# A nanobody against an invasion associated locus B family protein

The surface we are looking at is mostly beta strand, bordered by loops and the start of a helix. It offers small and hydrophobic side chains in the middle, with polar and charged ones around them. It belongs to our target, an invasion associated locus B family protein from Thiothrix, and a 119-residue nanobody covers it with all three CDR loops.

The target sequence: MGFPYLKLVQAGLFSLLVLSLNTQAAGNIQGKRFQDWGGNCQATQQGQHCYLEQVLHDGEQKVMISVIGYLPGQKVPSMAFELPPNIHLPAGFTLSMNERPVTRFKGKCSVQRCTASFQLTTPLVQQFQKGQAATLSYLSTPNQRPVSLPLSLMGITAGLRALK

The starting nanobody: QVQLQESGGGLVQSGGSLRLSCAASRNDFDFNVMGWYRQAPGNQRELVASIDTEGDANYVDSVKGRFTISRDIAENTVYLQMNSLNPEDTAVYYCKGEEMEIYTFKTYWGKGTQVTVSS

Here is the predicted structure of the unmutated complex.
Amino acid sequence: MGFPYLKLVQAGLFSLLVLSLNTQAAGNIQGKRFQDWGGNCQATQQGQHCYLEQVLHDGEQKVMISVIGYLPGQKVPSMAFELPPNIHLPAGFTLSMNERPVTRFKGKCSVQRCTASFQLTTPLVQQFQKGQAATLSYLSTPNQRPVSLPLSLMGITAGLRALK
Amino acid sequence: QVQLQESGGGLVQSGGSLRLSCAASRNDFDFNVMGWYRQAPGNQRELVASIDTEGDANYVDSVKGRFTISRDIAENTVYLQMNSLNPEDTAVYYCKGEEMEIYTFKTYWGKGTQVTVSS
């Protein structure tokens, strides 16, 4: 009678490893790259939150962090930006594609940074998926000339699909 | 700080209706998702209904067909129309708002309004 020596034990260990990998793969977007977007996940009080991230630099300085992801139960994504402080908030923020505004939104500032966010619409998601680039614009205090920052849309379709 | 204030609760007989309202203290701040939750004594707070900026609504099965969530974006207000109430709907009802921030999301709660349905 052959001893089914390590087959059951190794199969059980592989099954437990697969279950463990499936648990760890709940954030399967972590560290993946979608052209100009990177997948990342963080723990929150309401569970794991995964998103796509893009960082714009000017030399060594971060100028803008852009994220796109889904709030719990949301069928379309929301987008958020982190920006340097000293923004003229009453003028708000404008996102443009092909030199035309596609949405306007509000933000808030602390002494360290400003942040702004909005929920996309279904038509805007479709525009993003067909586009290559957008521009974020705002006014700096006391500068009356708008600041315009590039946002790449390259890879956003694959990235958003992977978030779902 | 943004504050959420519920109103419209009260005592109603079984089969009756109530309309809850929830207003944000500021009109220059928009939530991505708003919703209603309820908590009966000894229970956990549970979702009742939620609505996004496109008007896409989600309901727990026990209130489908009886409750309707809606929002007035201009007044920064969310409503819950509650019809065909029964005693199992008795709870404190809380308004919730959600905002996406960088790397996370932020949740705001109202103080709650009591709904009591007598048999």
């Amino acid at each position: 009678m052959g001893f089914p020596y390590l087959k059951l034990v190794q199969a059980g260990l592989f099954s437990l490893l697969v279950l463990s990998l499936n648990t760890q793969a709940a954030g399967n977007i972590q560290g993946k790259r979608f052209q100009d977007w990177g997948g990342n996940c963080q723990a929150t009080q309401q569970g794991q939150h995964c998103y796509l991230e893009q960082v714009l630099h000017d030399g060594e300085q971060k100028v803008m962090i852009s994220v796109i992801g889904y709030l719990p139960g949301q069928k379309v994504p929301s987008m958020a930006f982190e920006l340097p402080p000293n923004i003229h908030l009453p003028a708000g923020f404008t996102l443009s594609m092909n030199e035309r505004p596609v949405t306007r939104f509000k933000g808030k500032c602390s002494v360290q940074r400003c942040t702004a966010s909005f929920q996309l619409t279904t038509p805007l998601v479709q525009q993003f998926q067909k586009g290559q680039a957008a521009t974020l614009s705002y006014l700096s205090t006391p500068n009356q000339r708008p600041v315009s920052l590039p946002l790449s849309l390259m890879g956003i379709t694959a990235g958003l699909r992977a978030l779902k | 700080q943004v504050q959420l204030q519920e109103s419209g609760g009260g005592l109603v007989q079984s089969g009756g209706s109530l309309r809850l309202s929830c207003a944000a203290s500021r009109n220059d701040f928009d939530f991505n998702v708003m919703g209603w939750y309820r908590q009966a004594p000894g229970n956990q707070r549970e979702l009742v209904a939620s609505i996004d900026t496109e008007g896409d609504a989600n309901y727990v099965d026990s209130v489908k067909g009886r409750f309707t969530i809606s929002r007035d974006i201009a007044e920064n207000t969310v409503y819950l129309q509650m019809n065909s109430l029964n005693p199992e709907d008795t709870a404190v009802y809380y308004c919730k708002g959600e905002e996406m921030e960088i790397y996370t999301f932020k949740t705001y709660w109202g103080k709650g309004t009591q709904v009591t349905v007598s048999s």

Every structure and every shift in binding here is a computed prediction, with no measurement to confirm it. Numbering runs sequentially along each chain, without an antibody scheme. Changes are always in the nanobody, and we compare each mutant with the working design, the best so far.

## Y103M

We begin in CDR3, where Tyr103 lies against the target's Gln42, Tyr51 and Glu53 and hydrogen-bonds to that glutamate. With methionine there, the mutant ranks far worse, and the model cannot place it reliably. Methionine has neither ring nor hydroxyl, and this partly polar patch may need both.

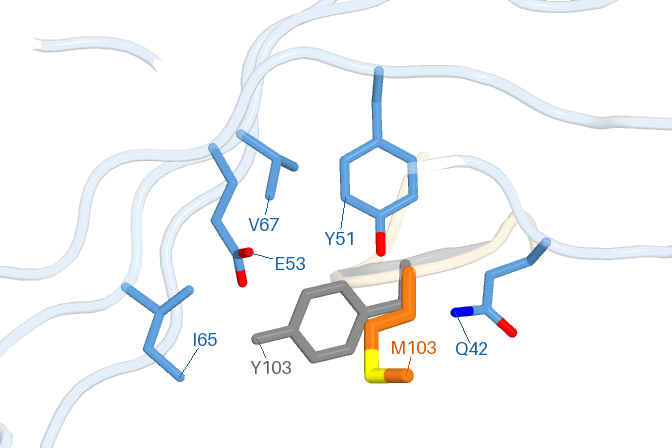
Y103M beside the target's Gln42, Tyr51 and Glu53, with the old side chain gray, the new one orange and target residues blue. In every panel, a dashed line is a polar contact in that particular model; some don't hold up in repeat predictions, and the text doesn't count them.

## F105K

The nanobody's Phe105, also in CDR3, rests on the target's Gln46, His49, Leu71 and Pro72. Lysine here is far less likely to bind, by the model, and no dependable complex emerges. A flexible, charged chain is probably a poor substitute for a ring against leucine and proline.

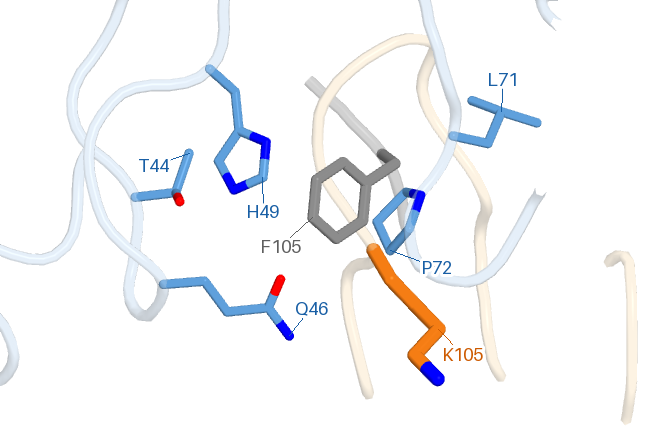
F105K with the target's Gln46, His49, Leu71 and Pro72.

## D30N + T53A + Y103T

Asp30 in CDR1 forms a salt bridge with the target's Lys106, Thr53 in CDR2 hydrogen-bonds to its Gln119, and Tyr103 sits on its Tyr51 and Glu53. Changing all three ranks far worse and leaves the binding mode uncertain. A charge, a hydroxyl and an aromatic side chain go at once, so we cannot apportion the blame. We still hold the starting design.

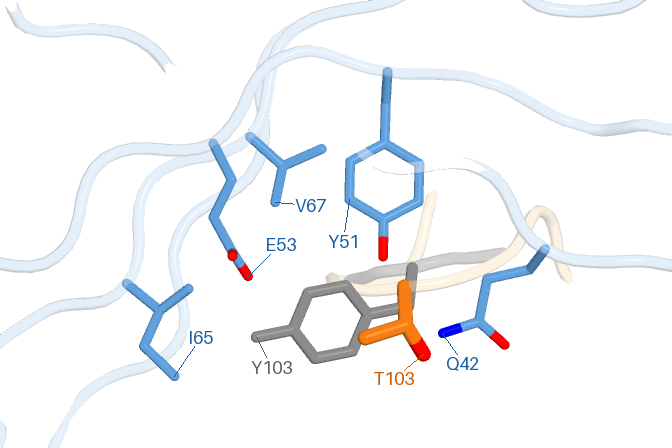
The Y103T change of this mutant, with the target's Gln42, Tyr51 and Glu53.

## F29L + V33A + E54D

In CDR1, Phe29 grazes the target's Lys106 and Lys108, and Val33 grazes Leu71 and Gln74. In CDR2, Glu54 lies on the target's Thr121 and hydrogen-bonds to the backbone of Thr122, at the start of a helix.

Together, the changes are predicted to stabilize the complex, and this becomes the working design. Leu29 remains peripheral, while Ala33 settles against Gln74. Asp54 keeps the backbone bond, adds another hydrogen bond to Thr122 and packs on both threonines. Nearby, Asn32 gains the target's Phe118, Asp52 trades Gln119 for Val76, and Thr53 bonds to the Leu120 backbone. Shorter side chains may let the loops sit closer, though no single change can claim the gain.

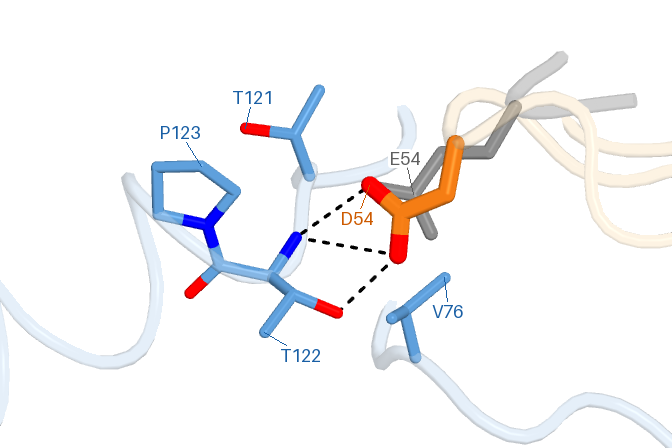
The E54D change of this mutant, with the target's Thr121, Thr122 and Pro123.

## L29F

Now Leu29, which only brushes the target's Lys106, returns to phenylalanine. This ranks better, and we carry it forward. The ring also just brushes Lys106, so the contacts do not explain the improvement. It does suggest that the previous gain came from V33A, E54D or both.

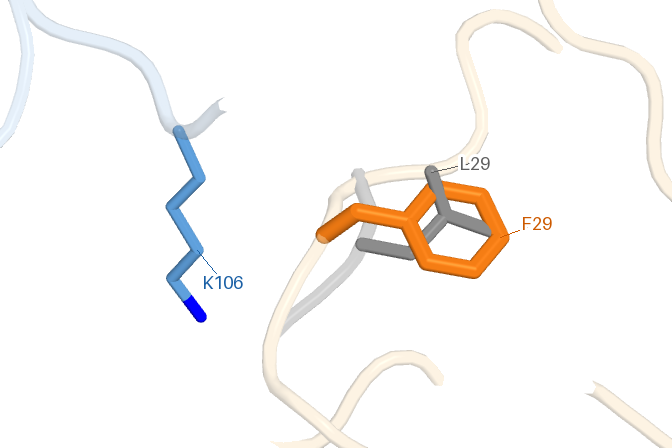
L29F near the target's Lys106.

## D28N

Next door, Asp28 makes only glancing contact with the target's Lys106 and Gly107. Asparagine ranks about the same, so we keep aspartate. The contacts remain just as light, and this charge seems to matter little.

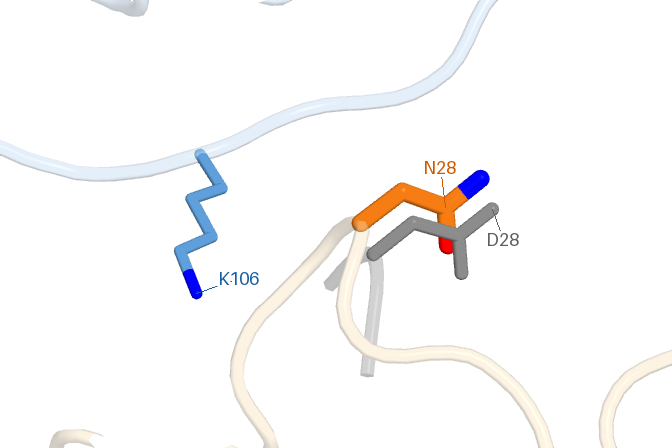
D28N near the target's Lys106.

## N32F

In the working design, Asn32 of CDR1 fits against the target's Ser78 and Phe118 and hydrogen-bonds to Ser117. Phenylalanine is predicted to destabilize the complex. The ring merely skims Gln119, and although neighboring Phe31 picks up the target's Phe105 and Phe118, that apparently cannot replace a small polar residue that fits.

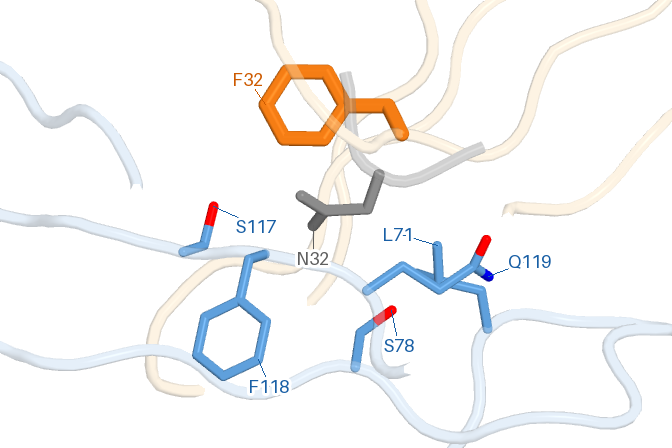
N32F with the target's Ser78, Ser117, Phe118 and Gln119.

## D54Y

Back in CDR2, Asp54 packs on the target's Thr121 and Thr122 and hydrogen-bonds to the latter. Tyrosine in its place ranks far worse. It lies on Gln119 and Thr121 and bonds to the Gln119 backbone, leaving Thr122 behind. Asp52 regains Gln119, but Thr53 loses its packing and backbone bond there, and Asn32 loses Phe118. The bulky ring seems to unseat the loop.

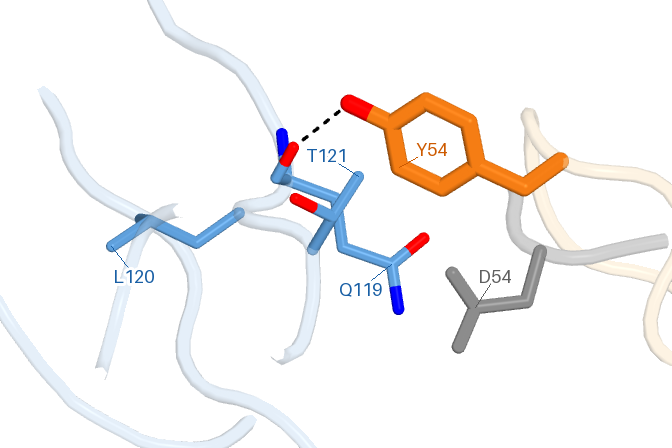
D54Y with the target's Gln119, Leu120 and Thr121, the old binder laid onto the new pose.

## D54F

What about phenylalanine in place of the same Thr122-bound aspartate? By the model, this mutant is much less likely to bind. The ring covers the target's Gln119, Leu120 and Thr121 without hydrogen bonding. Met100 gains the target's Ile68, but Asn32 loses Phe118, and Thr53 loses its Gln119 packing and Leu120 bond. Both aromatics give up Thr122, which suggests that a small carboxylate suits the exposed backbone amides typical of a helix start.

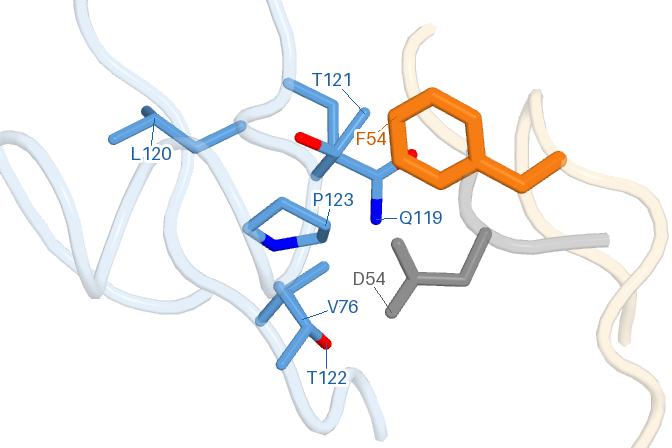
D54F with the target's Gln119, Leu120, Thr121 and Thr122.

## D28P + Y103F + T107Q

Asp28 sits at the fringe by the target's Lys106, and Thr107 in CDR3 is just within reach of Gln46. Tyr103 packs on Tyr51 and hydrogen-bonds to Glu53. The triple mutant ranks far worse, with no trustworthy placement on the target. Losing the tyrosine hydroxyl would fit the earlier results at 103, but proline could also distort CDR1, and we cannot rule out the glutamine.

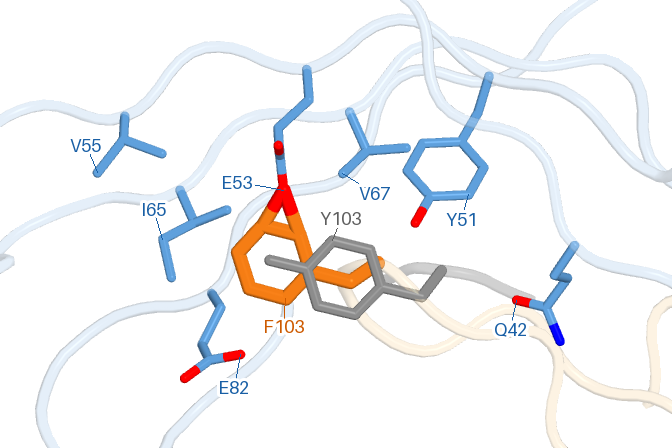
The Y103F change of this mutant, with the target's Gln42, Tyr51 and Glu53.

## T104S

Thr104 in CDR3 lightly touches the target's Thr44 and His49. With serine, predicted binding is essentially unchanged, and the working design stands. The same light contacts persist, so the methyl group appears dispensable. Glu101 loses its salt bridge to the target's Lys108, at no evident cost.

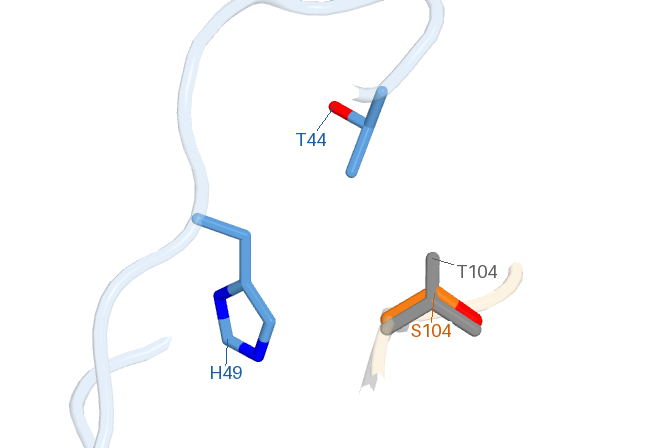
T104S with the target's Thr44 and His49.

## M100I

Met100 in CDR3 lies over the target's Gly69, Leu71, Ser78 and Ala80, and its backbone hydrogen-bonds to Ser117. Isoleucine ranks far worse, and the model finds no convincing arrangement. Both residues are hydrophobic, so shape is the likely issue: methionine can bend along this floor of mostly small residues, whereas isoleucine branches close to the backbone.

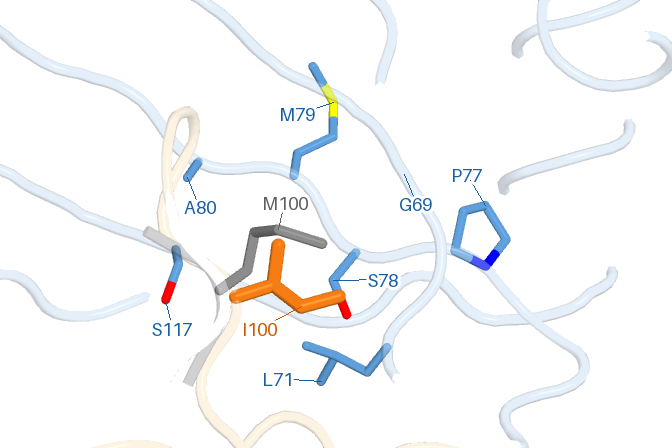
M100I with the target's Gly69, Leu71, Ser78 and Ala80, the variant laid onto the earlier design's pose.

## T53V

Thr53 in CDR2 packs on the target's Gln119, bonds to it through its own backbone, and also hydrogen-bonds to the Leu120 backbone. Valine is more likely to bind, by the model, and gives us a new working design. The Leu120 bond goes, but Val53 keeps both Gln119 contacts and adds packing on Thr121. Swapping hydroxyl for methyl preserves the shape, and nonpolar contact is apparently worth more here.

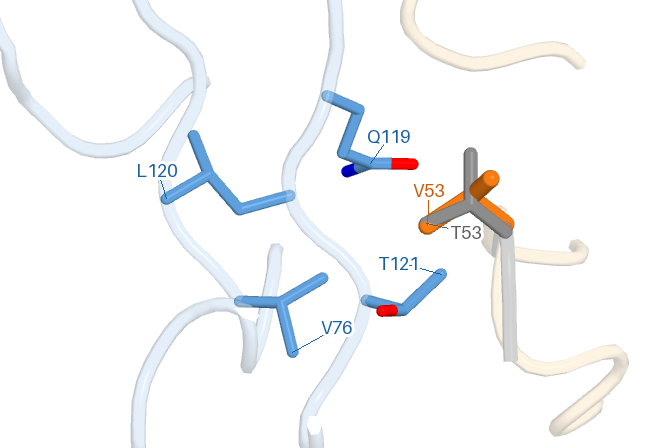
T53V with the target's Gln119, Leu120 and Thr121.

## F105Y

We return to the nanobody's Phe105, on the target's Gln46, His49, Leu71 and Pro72. Tyrosine ranks about level, so phenylalanine stays. The new ring meets the same residues. Taken with the lysine result, this suggests that the ring does the work and the hydroxyl adds little.

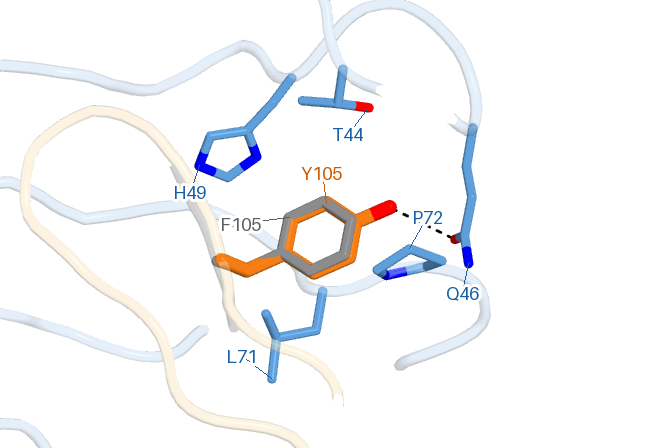
F105Y with the target's Gln46, His49, Leu71 and Pro72.

## D52E

Asp52 in CDR2 rests against the target's Val76. Lengthening it to glutamate is predicted to destabilize the complex, so we keep aspartate. Glu52 reaches Lys75 instead, packing on it and bonding to its backbone, while Asp54 loses its packing on Thr122. The extra length may pull CDR2 slightly off the helix.

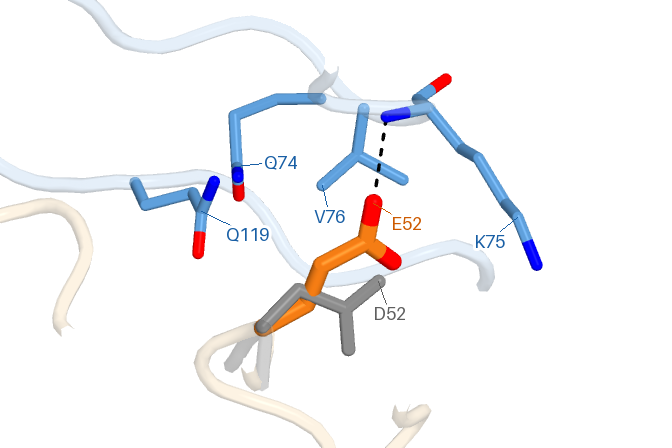
D52E with the target's Lys75 and Val76.

## What the target wants

The best design overall carries V33A + T53V + E54D. It ranks far better than the start, and its interface is confidently predicted.

Its sequence: QVQLQESGGGLVQSGGSLRLSCAASRNDFDFNAMGWYRQAPGNQRELVASIDVDGDANYVDSVKGRFTISRDIAENTVYLQMNSLNPEDTAVYYCKGEEMEIYTFKTYWGKGTQVTVSS

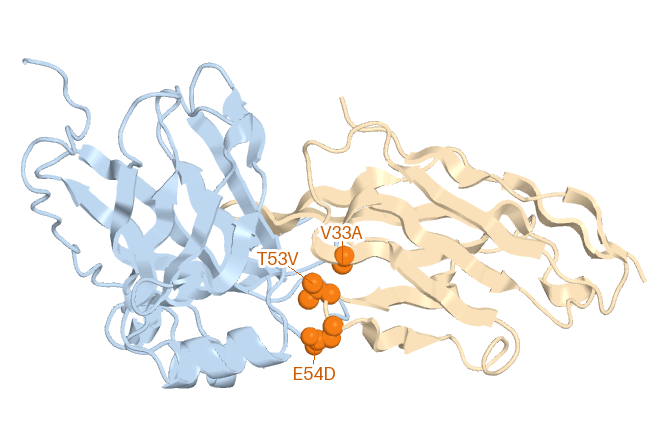
The whole final complex, target pale blue and nanobody pale orange, with the side chains changed by V33A + T53V + E54D as orange spheres.

In CDR3, the predictions favor flexible Met100 over the target's Gly69 and Ala80, Tyr103 by its Tyr51 and Glu53, and an aromatic ring at 105 against Leu71 and Pro72. Ile102 covers the target's Ile65, Val67 and Ala80, though we never vary it. Acidic Asp30, Glu99 and Glu101 pair with the target's Lys106 and Lys108, but none is tested alone.

In CDR1 and CDR2, the predictions favor mostly compact residues: polar Asn32 at the target's Ser117, short Asp52 at Val76, nonpolar Val53 at Gln119 and Thr121, and Asp54 at Thr122. Ala33 arrives with Asp54, so their merits remain entangled. At 29, phenylalanine is preferred to leucine, while 28 and 104 tolerate conservative changes.

The predictions argue against aromatics at 32 or 54, a longer acid at 52, isoleucine at 100, lysine at 105, and giving up the tyrosine at 103.